# Design review: a helical minibinder against 3-ketoacyl-ACP reductase

## The starting design and its site

The starting design was a 91-residue minibinder that laid its second and third helices against a patch of helices and strands on a bacterial 3-ketoacyl-ACP reductase. All structures here were computed, and each outcome reflects how a prediction model rated the variant's interface, not a measurement.

Target sequence: MSMQTAQKLAFVTGASGGIGHAIALRLLAEGYAVACGYYAHKASVTELAKAHPTALAVRVDIHSRASICRALKMARAHYGIPVTIVVNNAGIADERPFAAITDAEWDRVLETNLRGAFIVTQEVLHEMQKMGWGRIINIVSIGGQWGGMRQVHYAAAKAGLISFTHSMAKLYSASGITSNAVAPGLVATDMIKKEVRSKHGKAKIASIPIGRLTTPEEVAGTVAFLASDDAASITGQTININGGLLFS

Starting design: MSEREEFLKKILKRLSAYFDDYNKNVFESLYKNVNSKEELELLLDYLSEQTDDIVEESKESGKFSEEEIRKDMKQIMEEIKTFFEAELKKQ

In the loop before helix 2, binder Asp20 formed a salt bridge with target Lys50. Binder Tyr22 rested against target Ala49 and Lys50 and hydrogen-bonded to the backbone of Ala57. Further along helix 2, Val26 met the target's Leu56 and Leu30 its Met74, while Ser29 and Asn33 hydrogen-bonded to its His78 and its Ala77 backbone, respectively.

On helix 3, Glu38 paired with target Lys73, Leu42 lay against target Arg70 and Lys73, and Tyr46 leaned on target Met74. Binder Asp53 sat against target Lys42 and formed salt bridges with it and with Arg59.

## The periphery and the patch around target Leu56 and Met74

The first step, p.Glu57Gln in binder helix 3, was predicted to be harmless but no better. Neither glutamate nor glutamine kept a lasting contact with the target, which probably explains why the charge mattered so little. The starting design remained the incumbent, the best design so far and the basis for the next swap.

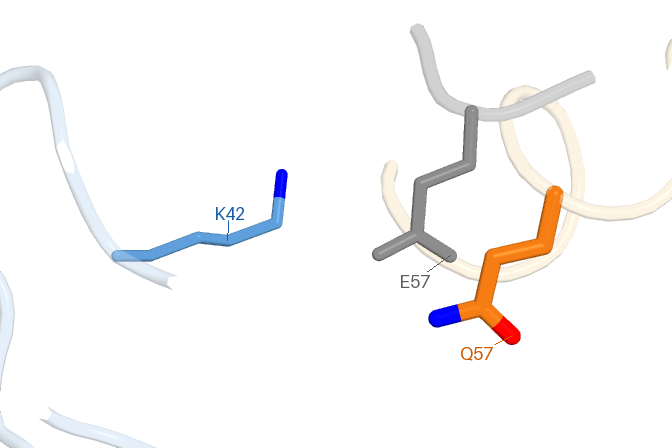
The p.Glu57Gln swap near target Lys42, with the old side chain in gray, the new one in orange and the target in blue. Throughout, dashed lines are the polar contacts of just the one model drawn; the description keeps to bonds found in a majority of the models.

With p.Val26Gly in helix 2, predicted binding was far weaker. Valine had rested on Leu56 in a target strand, and with glycine the model could not place the binder reliably. Glycine removes the nonpolar side chain and also tends to loosen a helix, so either effect could have contributed. Val26 stayed.

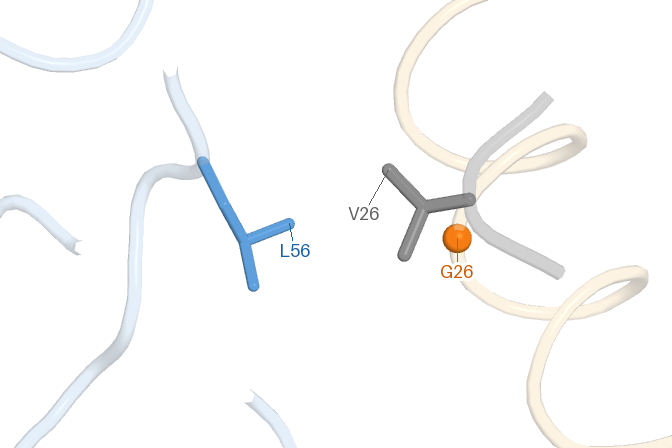
Binder p.Val26Gly beside target Leu56.

One turn along, p.Leu30Asn made predicted affinity fall steeply, and it was dropped. Leucine had covered target Met74, whereas the variant had no dependable bound arrangement. A short, polar amide was probably a poor partner for the greasy methionine side chain.

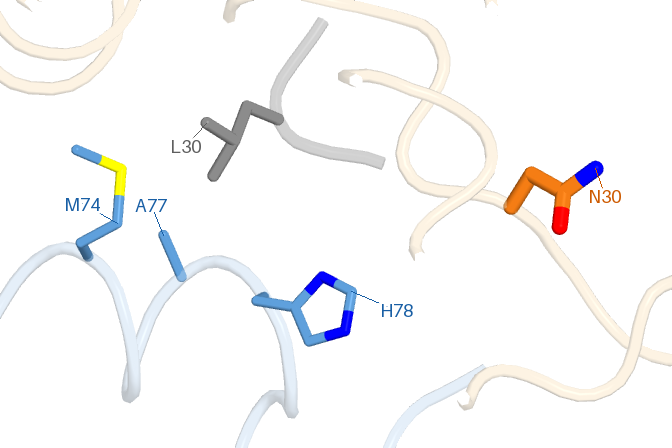
The p.Leu30Asn variant overlaid on the earlier design's pose, with target Met74, Ala77 and His78.

The swap p.Glu68Gln left predicted binding about the same. The position lay in binder helix 4, where neither side chain engaged the target, so there was apparently no interaction to gain or lose. The incumbent was retained.

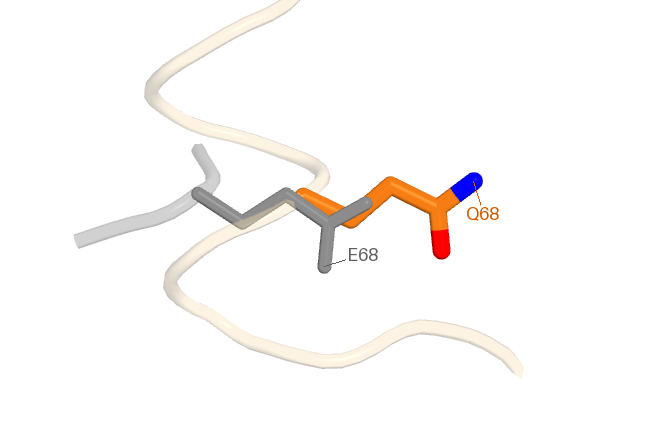
Binder p.Glu68Gln, with no target residue near enough to draw.

In helix 3, p.Tyr46Phe was predicted to make little difference. Tyrosine had leaned on target Met74, while phenylalanine only grazed it. This suggested that neither the hydroxyl nor a snug fit of this ring was essential. With nothing gained, Tyr46 was kept.

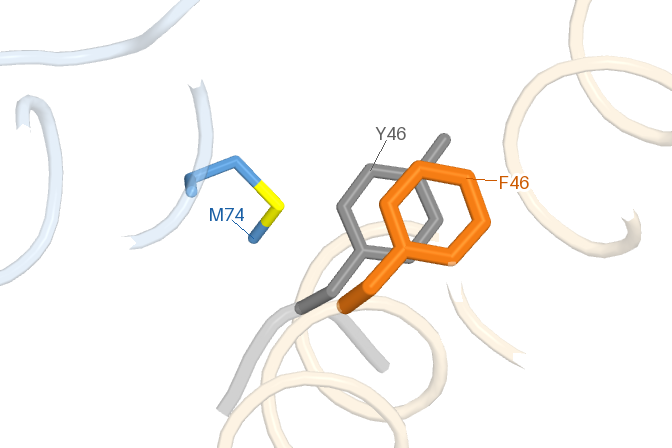
Binder p.Tyr46Phe next to target Met74.

The p.Leu30Met variant was predicted to bind far worse and was set aside. Leucine's contact with target Met74 gave way to an uncertain placement of the whole binder. Methionine is nonpolar too, but longer, unbranched and more flexible, so the site seemed to depend on leucine's shape as well as its hydrophobicity.

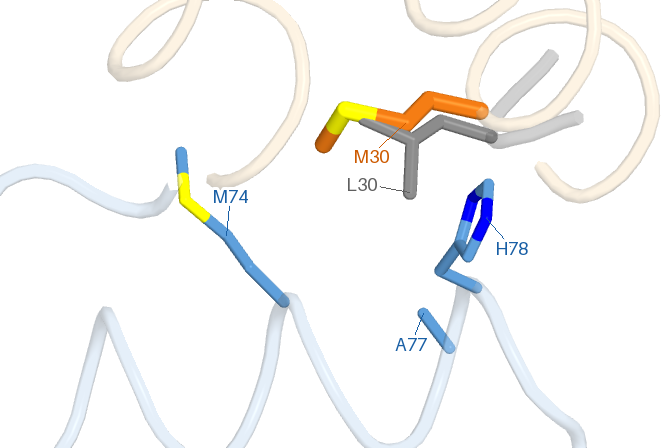
Binder p.Leu30Met among target Met74, Ala77 and His78.

## The target helix from Lys42 to Lys50, and the Met74 patch

Next came p.Asn23His in helix 2, and predicted affinity rose. Asparagine had made no persistent contact, whereas histidine hydrogen-bonded to target Lys42. The neighboring binder Tyr22 also gained a contact with target Thr46. Histidine reaches a little further and, when neutral, can accept a hydrogen bond from lysine, which may explain the gain. This variant became the incumbent.

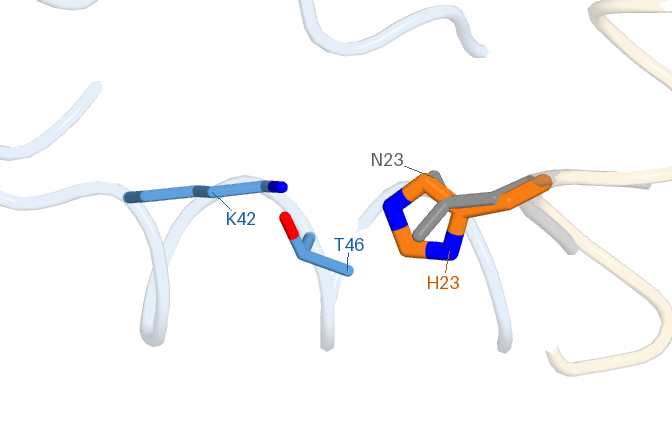
Binder p.Asn23His with target Lys42 and Thr46.

On that background, p.Asp53Ala in helix 3 was predicted to be harmful. In the incumbent, aspartate both lay against target Lys42 and formed a salt bridge with it. Alanine still touched the lysine but could not pair with its charge, pointing to the salt bridge as the useful part. Asp53 was retained.

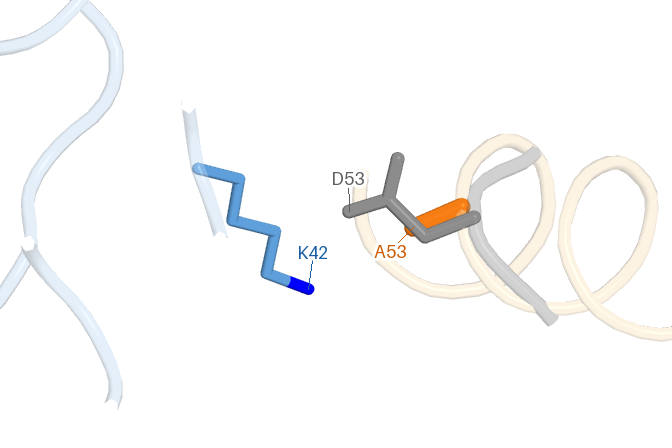
Binder p.Asp53Ala beside target Lys42.

Predicted binding was much weaker after p.Leu30Asp, which was discarded. Leucine by then touched both Met74 and Ala77 on the target, and the aspartate variant yielded no trustworthy complex. Pressing a carboxylate onto that nonpolar surface would likely strip away its water without supplying a partner. Like asparagine and methionine, aspartate could not offer leucine's combination of branching and nonpolar bulk.

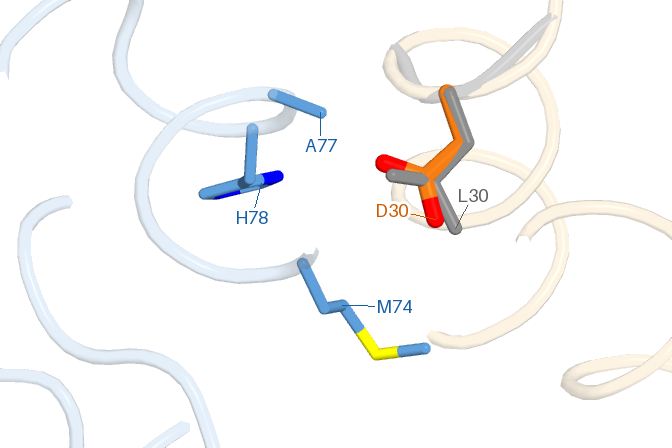
The p.Leu30Asp variant superimposed on the earlier design's pose, with target Met74, Ala77 and His78.

The step p.Tyr22Phe brought a large fall in predicted affinity. Tyrosine had nestled against target Thr46, Ala49 and Lys50 while hydrogen-bonding to the Ala57 backbone. With phenylalanine, the model lost confidence in where the binder sat. Since only the hydroxyl was removed, its bond to the target strand was probably an anchor, in contrast to the dispensable hydroxyl of binder Tyr46. Tyr22 stayed.

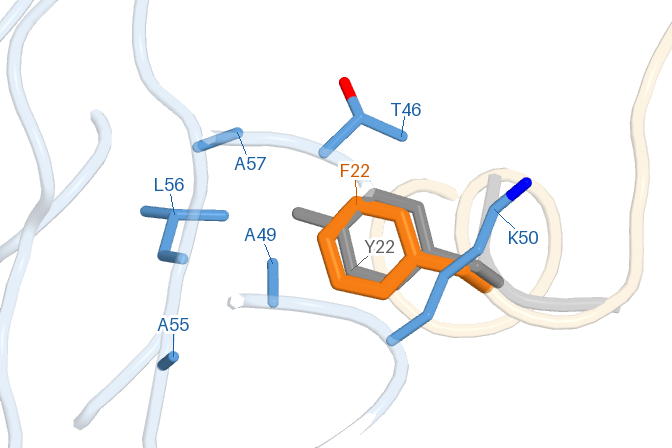
Binder p.Tyr22Phe with target Thr46, Ala49, Lys50 and Ala55 through Ala57.

In the loop before helix 2, p.Asp20Glu was predicted to bind worse and was not kept. Glutamate preserved the salt bridge to target Lys50, but binder Tyr22 lost its contact with target Thr46, and binder His23 its hydrogen bond to target Lys42. Accommodating the extra methylene may have shifted the start of the helix, so conserving the charge was not enough.

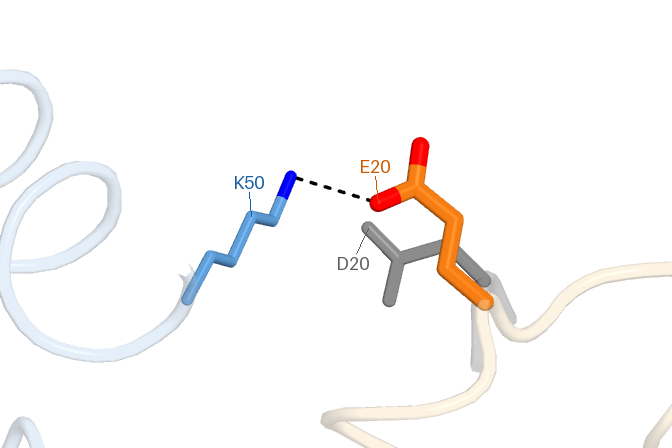
Binder p.Asp20Glu next to target Lys50.

## Binder helix 3 and the loop facing target Lys50

The swap p.Leu42Val in helix 3 was predicted to be helpful. In the incumbent, leucine had rested on target Lys73 alone, while valine touched both Lys73 and Met74. Binder Ser29 also gained a hydrogen bond to the backbone of target His78. The shorter side chain may have let the binder settle closer to this target helix. The new incumbent carried both His23 and Val42.

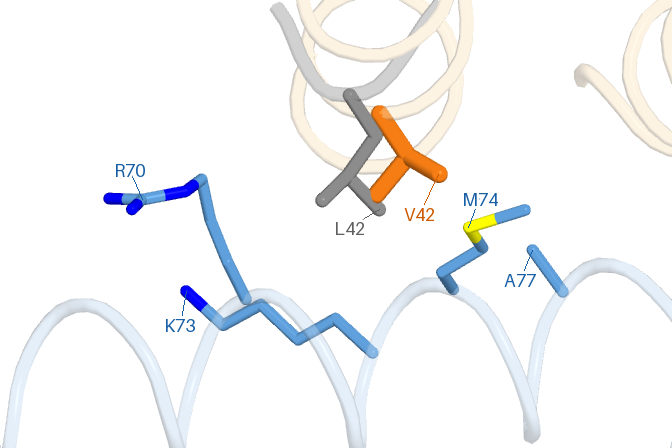
Binder p.Leu42Val with target Arg70, Lys73, Met74 and Ala77.

Further along helix 3, p.Glu49Ser lowered predicted affinity. Glutamate had lain against Arg59 on a target strand, and serine held no stable contact. Serine was probably too short to span the gap. Losing a negative charge near arginine may also have mattered, although the modelled contact was not a salt bridge. Glu49 remained.

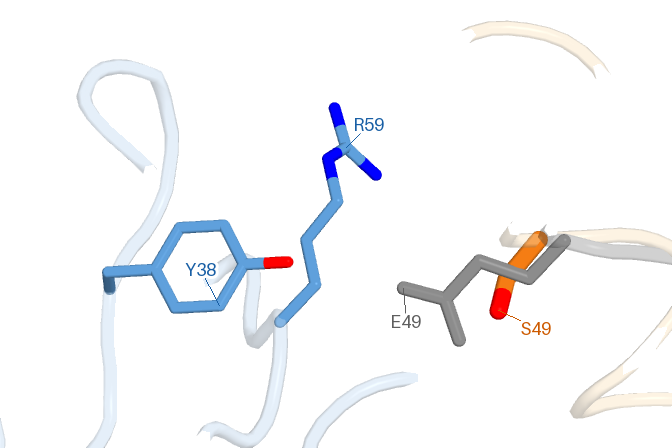
Binder p.Glu49Ser near target Tyr38 and Arg59.

Back in the loop, p.Asp20Trp was predicted to be very harmful and was rejected. Aspartate had paired with target Lys50, whereas the tryptophan variant could not be positioned with any certainty. The swap removed the charge and added a bulky ring at once. Taken with the glutamate result, it suggested that this position suited a side chain that was both short and acidic.

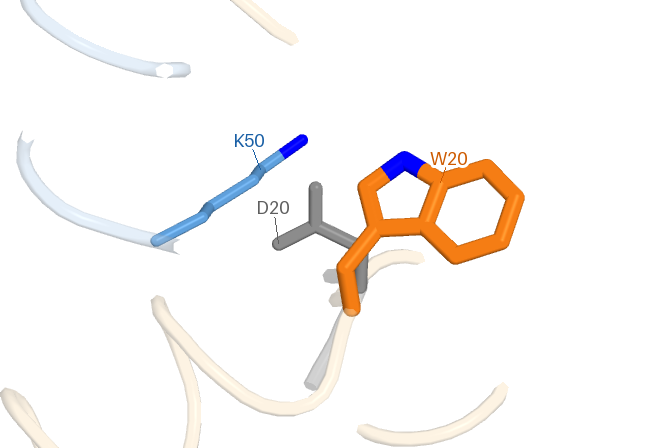
Binder p.Asp20Trp beside target Lys50.

## The end of helix 2, facing target Ala77 and His78

With p.Asn33Ala, predicted binding was stronger. Asparagine had hydrogen-bonded to the backbone of target Ala77, and alanine instead sat directly against that residue. Binder Ser29 lost its bond to the target His78 backbone. A small nonpolar contact, perhaps aided by alanine's preference for helices, apparently outweighed the lost hydrogen bonds. Ala33 joined His23 and Val42 in the incumbent.

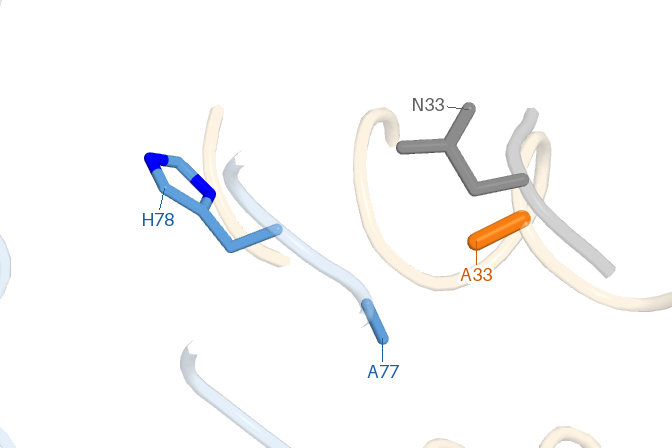
Binder p.Asn33Ala with target Ala77 and His78.

At the same position, p.Ala33Gly was predicted to bind worse. Alanine's contact with target Ala77 disappeared, and glycine offered nothing in its place. Binder Ser29 regained its bond to the target His78 backbone but no longer nestled against that residue. The methyl group therefore seemed useful, whether for contact or for helix stability, and Ala33 was kept.

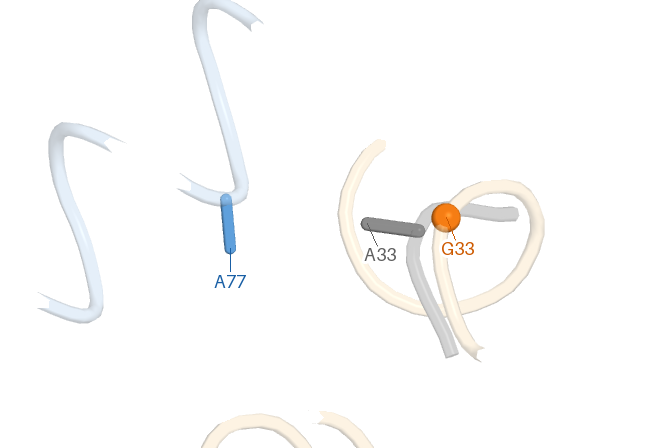
Binder p.Ala33Gly with target Ala77 and His78.

## The whole interface

The best design overall carried p.Asn23His, p.Leu42Val and p.Asn33Ala. It was predicted to bind far better than the starting design, and its interface was modelled with confidence.

Final design: MSEREEFLKKILKRLSAYFDDYHKNVFESLYKAVNSKEELEVLLDYLSEQTDDIVEESKESGKFSEEEIRKDMKQIMEEIKTFFEAELKKQ

In this complex, binder Leu30 touched target Met74, Ala77 and His78. On helix 3, Asp45 lay against target Arg70 and Gln50 hydrogen-bonded to target Lys42, though neither binder position was tested. The bond from binder His23 to target Lys42 was not among the final contacts, so the reason for that swap's benefit remained uncertain.

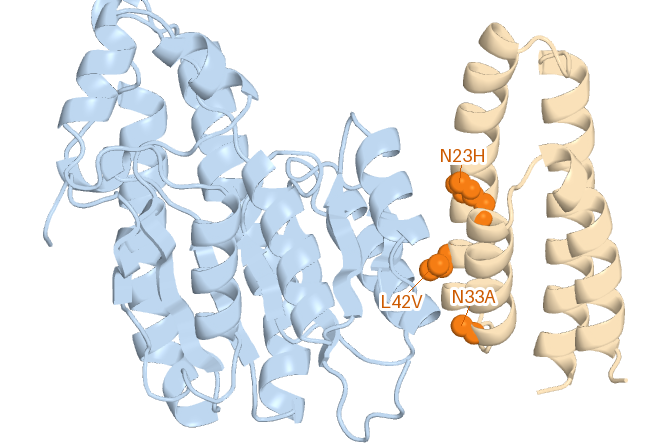
The whole final complex, with the target in pale blue, the binder in pale orange and the side chains that differ from the start as orange spheres.

The predictions favored a binder anchored through helix 2, with tyrosine at position 22 to reach the target Ala57 backbone, valine at 26 against target Leu56, and leucine at 30 over target Met74. Around that core, they preferred histidine at 23 and compact nonpolar residues facing the target helix from Lys73 to His78, namely alanine at 33 and valine at 42. They also favored acids opposite the target's basic residues: a short aspartate at 20 for Lys50, glutamate at 49 for Arg59, and aspartate at 53 for Lys42.

Glutamine at binder position 57 or 68 and phenylalanine at 46 were tolerated without predicted gain. The predictions argued against glycine at 26 or 33, polar or charged residues at 30, bulk at 20, and trimming the acids at 49 and 53. They also disfavored some conservative-looking swaps, namely glutamate at 20, phenylalanine at 22 and methionine at 30, where length, a hydroxyl and branching, respectively, appeared to matter.